Researcher: A methionine on one of the target's helices sits at the centre of this site. The target is a STAS/SEC14 domain-containing protein from an Anaerolineales bacterium.

Target sequence: MKLIEGRNGYLYVEYSEPYQFNNLVDMMNEVLVVCETESYQKFLVNISNMTGKVAPMERFELAVKGASLFLYKGKYAVVYRKEEINRFAETVSVNRGLNARIFSDMDEAMKWLGVNKEQ

Starting nanobody, the first template: QVQLVESGGGLVQPGGSLRLSCAASRSIFDDDEVGWYRQAPGKERESVASHTPGEPANYADSVKGRFTISRDNAKNTVYLQMNSLKPEDTAVYYCTTFNERKQEPSWGQGTQVTVSS

The predicted pose of the binder on its target:
């Protein structure tokens, strides 16, 4: 499943299909299109149900691409499976100026982002 | 900066085999990921094979069972054995290395593989 959905005060993005590099890049570009027509400052990216492994070089490339595309566009919480979390991708993104953090818990991500399901 | 030079590309008939080699200008670190990407004309670059030490090799679904990545760190060389080649394997093939701790990707200049009768 792929979903991009405006919510009260944030943009919700979900990817629940097998990992493919080009599909994630395509989804980044779709989010950018939404940002051209709507003003969001907070983004919740749920990839906790994405299957498959992300190779180290592709993790690096995705982090670099994400930082480049989304610099100055807001605050990003990414929810991923605990066993798949790689802090190097977070470090690459933050070092390039992206306000982003990776979580294994949806509630912790929403708390950090300062949003609620009702809002 | 590591320089990577690919060789072993060429023209081959469908069903044939090629072995690509990638020579590195200095030692490949023991913990580096090695990989092969390809790009056909007018298409996006795609990962074909990769290997991180201590893990199984990774392959694109389109080449699984036909291609095998290997490395010889003593010779600073990465290999791609390509069997049962198909016309859709026609592309420029690029060797890569990546050190995650140092965030150091390296790319070769590429070698052309053409599968045609």
């Amino acid at each position: 499943m792929k979903l991009i959905e405006g919510r009260n005060g944030y943009l919700y993005v979900e990817y629940s299909e097998p990992y493919q590099f080009n599909n994630l890049v395509d989804m980044m570009n779709e989010v950018l299109v939404v940002c051209e027509t709507e003003s969001y400052q907070k983004f919740l990216v749920n990839i906790s149900n994405m299957t498959g492994k992300v190779a180290p070089m592709e993790r690096f490339e995705l982090a670099v691409k994400g930082a480049s595309l989304f610099l100055y566009k807001g605050k990003y919480a990414v929810v991923y499976r605990k066993e798949e979390i790689n802090r190097f991708a977070e470090t690459v993104s933050v070092n390039r100026g992206l306000n982003a953090r990776i979580f294994s818990d949806m509630d912790e991500a929403m708390k950090w982002l300062g949003v609620n399901k009702e809002q | 900066q590591v320089q990577l030079v690919e060789s072993g590309g060429g023209l081959v008939q469908p069903g044939g085999s090629l072995r690509l080699s990638c020579a590195a200008s200095r030692s490949i670190f023991d913990d580096d990921e090695v990989g092969w990407y390809r790009q056909a004309p007018g298409k996006e670059r795609e990962s074909v094979a990769s290997h991180t030490p201590g893990e199984p090799a990774n392959y694109a679904d389109s080449v699984k069972g036909r291609f095998t990545i290997s490395r010889d760190n003593a010779k600073n060389t990465v290999y791609l054995q390509m069997n049962s080649l198909k016309p859709e394997d026609t592309a420029v093939y690029y060797c890569t290395t990546f050190n995650e701790r140092k965030q150091e990707p390296s790319w070769g200049q590429g070698t052309q593989v053409t599968v045609s009768s």

Modeller: That is Met57, with the target's Pro56 and Phe60 close by. All structures and binding effects here are computed, not measured. Numbering is sequential along each chain, and mutations are always the binder's. The template changes only when a variant outdoes it.

Researcher: Are isoleucine in place of Thr52, tyrosine in place of Glu100 and glutamate in place of Gln103 likely to harm binding?

Modeller: Yes, severely, and no reliable pose is predicted. In CDR3, Glu100 had a salt bridge to the target's Arg59, and Gln103 lay against its Phe60 and Val92. The blame cannot be divided.

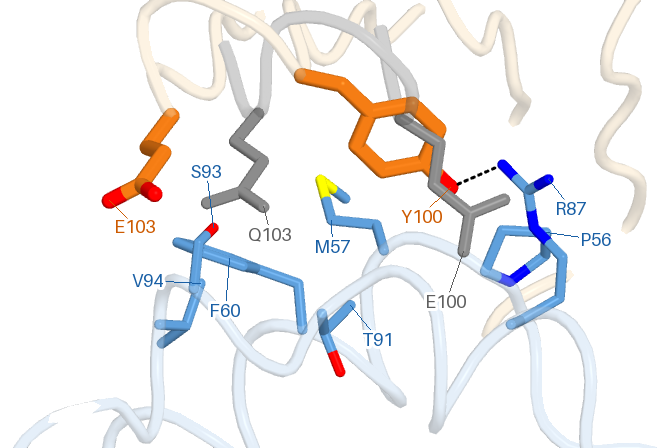
Tyrosine at 100 and glutamate at 103 with target Pro56, Met57 and Phe60; old side chains are gray, new ones orange and target residues blue. The close-ups each come from a single predicted structure, whose polar contacts are dashed; some don't hold up in repeat predictions, and the text doesn't count them.

Researcher: How would isoleucine in place of Pro53, with tyrosine in place of Glu100, change engagement?

Modeller: They are predicted to weaken it. Position 53, in CDR2, makes no lasting contact either way. Tyr100 gives up the salt bridge and only grazes the target's Pro56 and Asn86, which may explain the loss.

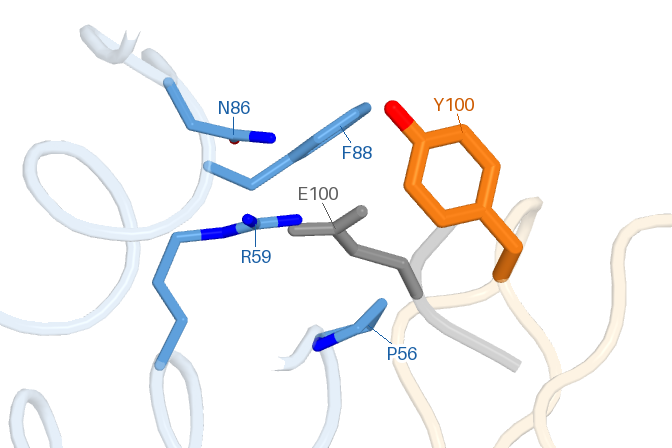
Tyrosine at 100 with target Pro56, Arg59, Asn86 and Phe88.

Researcher: Proline in place of Glu33, leucine in place of Phe98 and aspartate in place of Glu100: worth it?

Modeller: Probably not; predicted binding falls steeply, with no dependable pose. Glu33, in CDR1, hydrogen-bonded to the backbone of the target's Met57, which proline's side chain cannot do. Phe98 covered that methionine, Pro56 and Phe60.

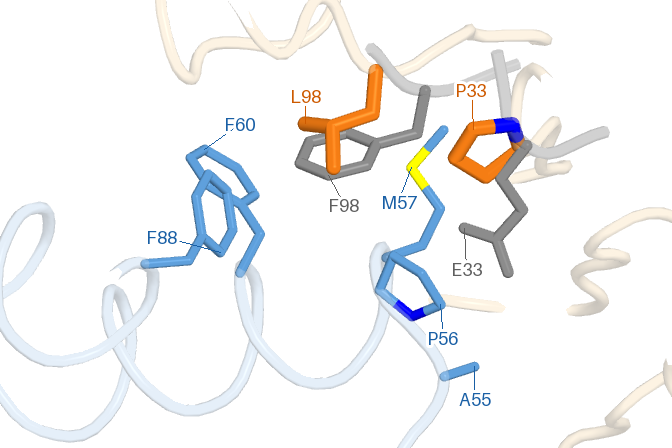
Leucine at 98 and proline at 33 with target Pro56, Met57 and Phe60.

Researcher: Characterise asparagine in place of Arg101 with leucine in place of Pro105.

Modeller: Impaired binding is predicted. Position 101 loses a faint touch on the target's Phe88, while 105 moves from its Phe60 to Met57 and Glu61. The binder's Glu100 and Gln103 also shed contacts, so CDR3 may sit less well.

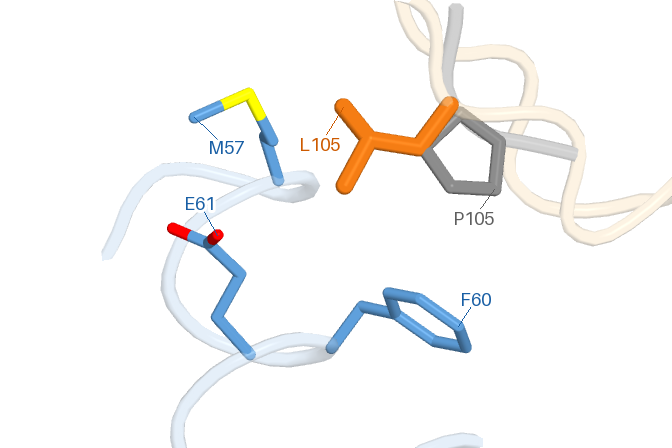
Leucine at 105 with target Met57, Phe60 and Glu61.

Researcher: Do arginine in place of Glu33, isoleucine in place of Phe98 and leucine in place of Glu100 favour or disfavour binding?

Modeller: They strongly disfavour it in the prediction, leaving no trustworthy pose. Phe98's ring and Glu100's salt bridge both disappear, and the charge at 33 reverses beside the target's Met57.

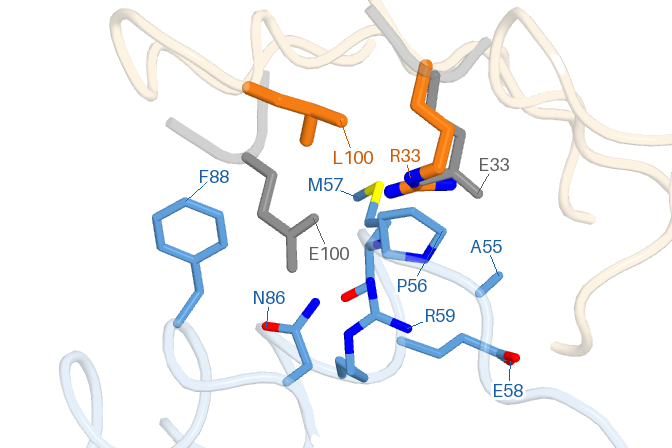
Leucine at 100 and arginine at 33, laid onto the earlier pose, with target Met57, Glu58 and Arg59.

Researcher: Are alanine in place of Glu33, valine in place of Thr52 and phenylalanine in place of Pro105 likely to be harmful?

Modeller: No, they are predicted to be about neutral. The binder shifts, and all three meet the target's Phe60. Its Met57 gains contact with framework Tyr37 but loses the binder's Thr96 and Phe98, apparently an even trade.

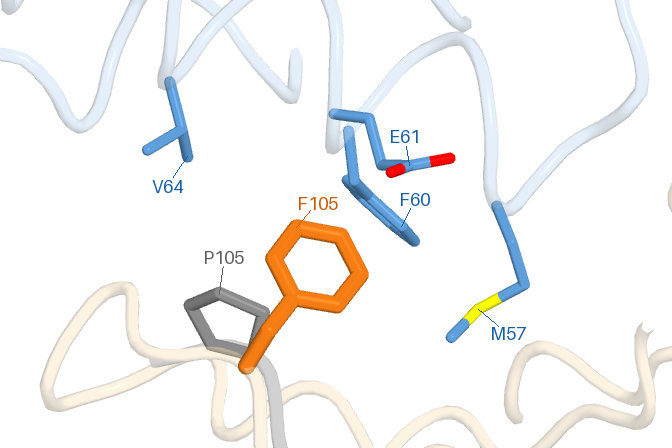
Phenylalanine at 105, with the old binder laid onto the new pose, beside target Met57, Phe60 and Glu61.

Researcher: How would glutamine in place of Glu33, with methionine in place of Gln103, change engagement?

Modeller: They are predicted to strengthen it, and this becomes the template. Gln33 keeps the backbone hydrogen bond to the target's Met57 without a charge, perhaps helpful near its Glu58. Met103 rests on the target's Phe88. In the framework, Tyr37 gains the target's Phe21 and Met57, and Glu44 bonds to its Asn29. Neither mutation alone can claim the credit.

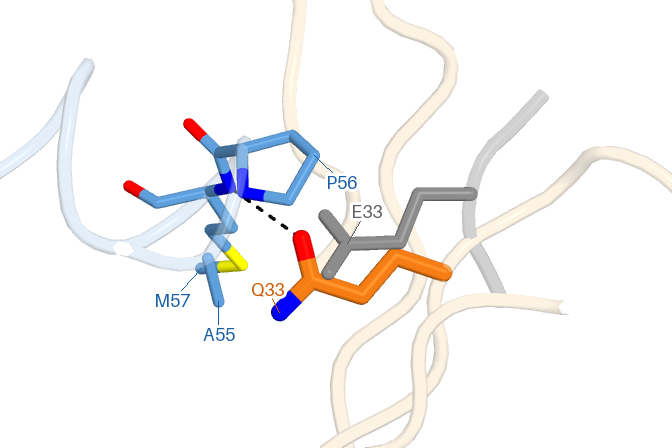
Glutamine at 33 with target Ala55, Pro56 and Met57.

Researcher: Glutamate in place of Thr52, methionine in place of Tyr59 and tyrosine in place of Thr97: worth it?

Modeller: Probably not; a large drop is predicted, without a credible pose. Thr52 lay against the target's Pro56, a nonpolar ring that may suit a charge poorly. Tyr59 made a backbone hydrogen bond to the target's Gln20.

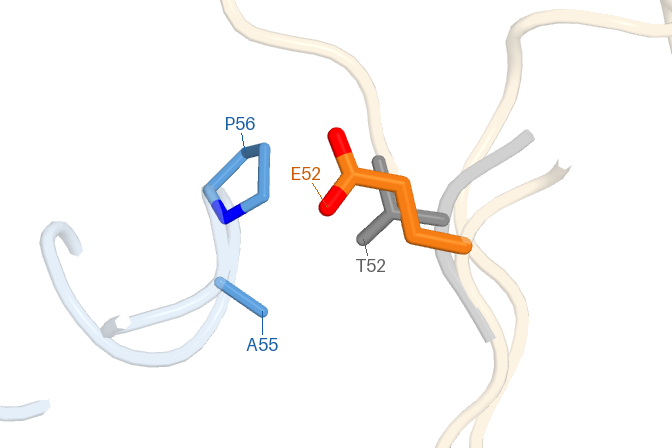
Glutamate at 52 with target Ala55 and Pro56.

Researcher: Characterise isoleucine in place of Thr52 with glutamate in place of Met103.

Modeller: Heavily impaired binding is predicted. Ile52 adds the target's Ala55 to its Pro56 contact, while Glu103 leaves the target's Phe88 and just brushes Phe60. With new hydrogen bonds appearing elsewhere, the contacts hardly explain so large a fall.

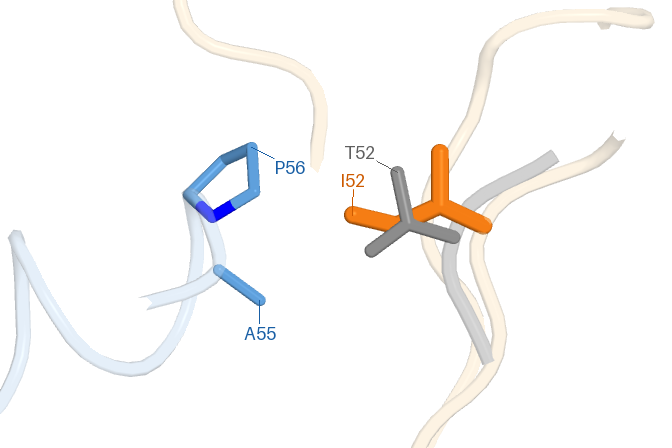
Isoleucine at 52 with target Ala55 and Pro56.

Researcher: Do glutamate in place of Gln33 and alanine in place of Pro105 favour or disfavour binding?

Modeller: They are predicted to disfavour it sharply. Glu33 retains the backbone bond, but little Ala105 loses proline's packing on the target's Met57 and Phe60. The binder's Glu44 also trades the target's Asn29 and Lys65 for a probably repulsive approach to Asp26.

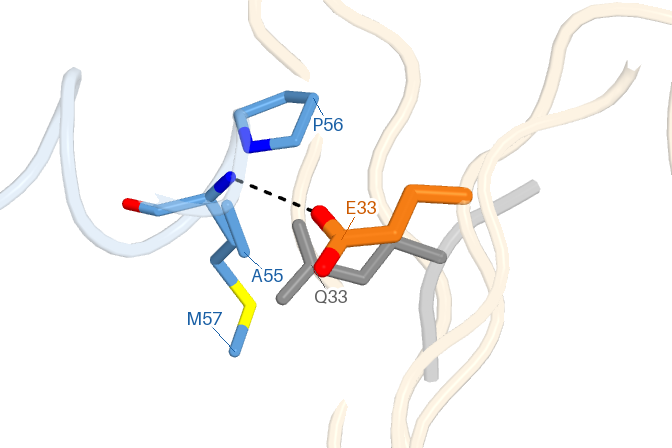
Glutamate at 33 with target Ala55, Pro56 and Met57.

Researcher: Are glycine in place of Thr96 and leucine in place of Phe98 likely to be harmful?

Modeller: Yes, very, with no convincing pose predicted. Both originals pressed on the target's Met57, and Phe98 also reached its Pro56, Phe60 and Phe88. Smaller residues plausibly leave that hydrophobic patch poorly covered.

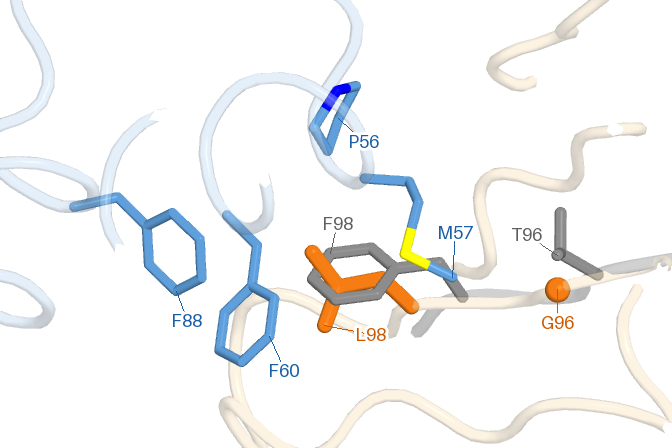
Leucine at 98 and glycine at 96 with target Pro56, Met57, Phe60 and Phe88.

Researcher: How would isoleucine in place of Thr96, with arginine in place of Thr97, change engagement?

Modeller: It is predicted to weaken greatly, and the pose is uncertain. Thr96 sat against the target's Met57 and Thr97 skimmed it. Extra bulk may crowd the methionine or distort the base of CDR3.

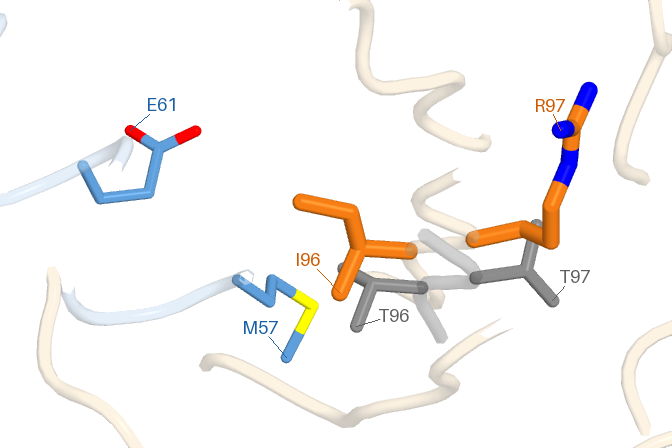
Isoleucine at 96 and arginine at 97 with target Met57 and Glu61.

Researcher: Proline in place of Thr52, glycine in place of Tyr59 and lysine in place of Glu100: worth it?

Modeller: Probably not; predicted binding plunges and no firm pose emerges. Lysine puts a positive charge where glutamate paired with the target's Arg59, and proline and glycine could also disturb the CDR2 backbone.

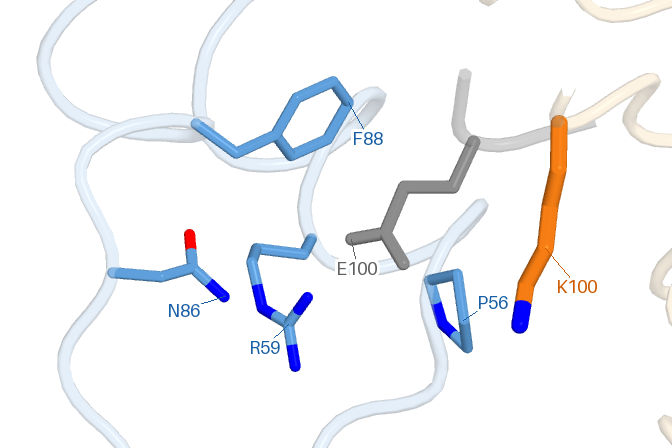
Lysine at 100, laid onto the earlier pose, with target Pro56, Arg59, Asn86 and Phe88.

Researcher: Characterise alanine in place of Thr97 with tryptophan in place of Met103.

Modeller: Much poorer binding is predicted. Position 97 still skims the target's Met57, and Trp103 swaps its Phe88 for Phe60. Such modest changes leave the size of the loss unexplained.

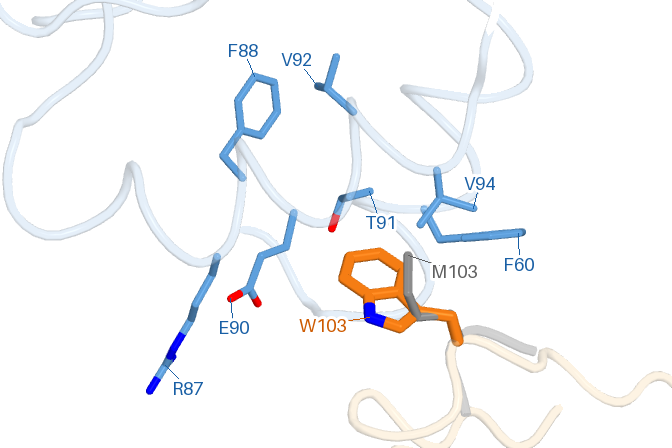
Tryptophan at 103 with target Phe60, Phe88 and Val92.

Researcher: Do alanine in place of Thr52, methionine in place of Tyr59 and arginine in place of Glu100 favour or disfavour binding?

Modeller: The prediction is strongly against them, with no settled pose. Arginine could repel the target's Arg59, and alanine offers its Pro56 less surface than threonine did.

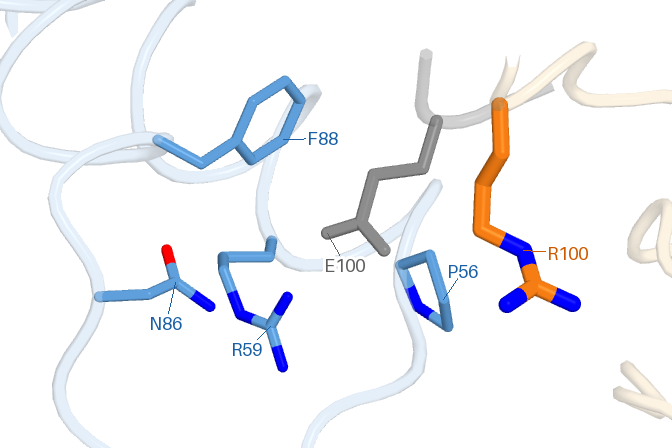
Arginine at 100, laid onto the earlier pose, with target Pro56, Arg59, Asn86 and Phe88.

Researcher: Are tryptophan in place of Tyr59 and phenylalanine in place of Pro105 likely to be harmful?

Modeller: Yes, badly; no reliable pose is predicted. Pro105 fitted against the target's Met57 and Phe60. Phenylalanine was tolerated there earlier, but in a shifted pose, so either larger ring could be responsible.

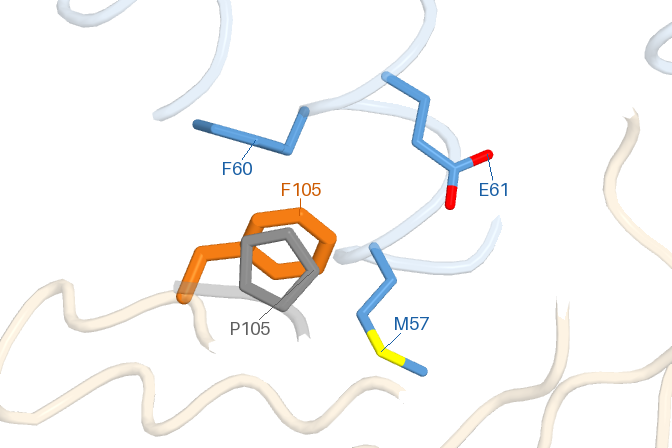
Phenylalanine at 105 with target Met57, Phe60 and Glu61.

Researcher: How would aspartate in place of Glu55, tyrosine in place of Glu100 and glutamate in place of Met103 change engagement?

Modeller: They are predicted to strengthen it, giving a new template. In CDR2, Asp55 forms a salt bridge with the target's Lys53, which glutamate only brushed. Tyr100 replaces its predecessor's salt bridge with packing on the target's Pro56, Arg59 and Phe88, plus hydrogen bonds to Arg59 and Asn86. Glu103 makes little contact. Tyr100 and Glu103 both appeared in losing variants, so their value seems to depend on the surrounding sequence.

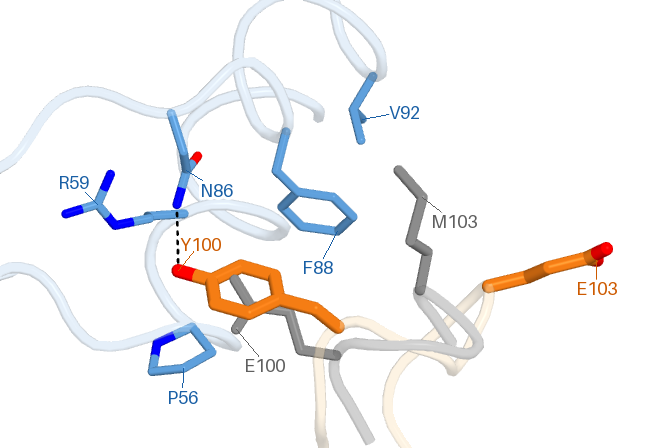
Tyrosine at 100 and glutamate at 103 with target Pro56, Arg59, Asn86 and Phe88.

Researcher: Isoleucine in place of Pro53, glutamate in place of Asp55 and methionine in place of Phe98: worth it?

Modeller: Probably not; a steep fall is predicted, with no dependable pose. The aspartate that paired with the target's Lys53 is gone, as is the ring covering its Pro56, Met57 and Phe88.

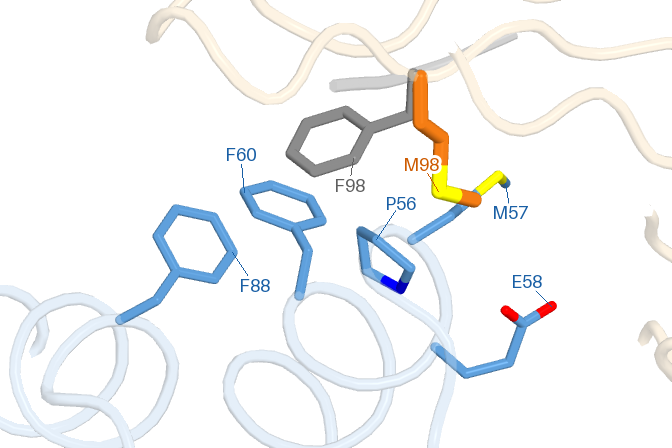
Methionine at 98, laid onto the earlier pose, with target Pro56, Met57 and Phe88.

Researcher: Which design is best overall?

Modeller: The template carrying Gln33, Asp55, Tyr100 and Glu103. It is predicted to bind far better than the start, with moderate confidence in the interface.

Final sequence: QVQLVESGGGLVQPGGSLRLSCAASRSIFDDDQVGWYRQAPGKERESVASHTPGDPANYADSVKGRFTISRDNAKNTVYLQMNSLKPEDTAVYYCTTFNYRKEEPSWGQGTQVTVSS

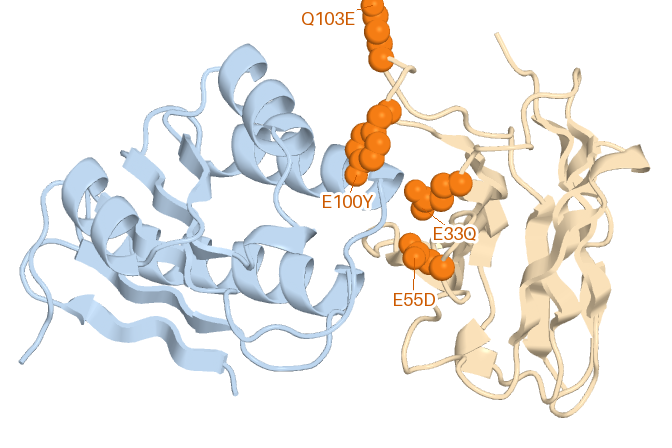
The whole final complex, target pale blue and binder pale orange, with side chains that differ from the start as orange spheres.

Researcher: What does this target want from a binder?

Modeller: The predictions favour enclosing its Met57 with the binder's Gln33, Tyr37, Thr96, Phe98, Pro105 and Trp107. They favour a neutral hydrogen-bonding side chain at 33, an aromatic ring at 98, and compact residues at 52, 96 and 105. Facing the target's Arg59, position 100 suits glutamate or, in the right setting, tyrosine, while aspartate at 55 suits its Lys53. Framework Glu44, Glu46 and Asp61 add polar contacts at the rim.

They argue against a positive charge at 100, losing the ring at 98, or replacing the binder's Thr96, Thr97 or Tyr59. Every variant combines mutations, so these preferences remain inferences.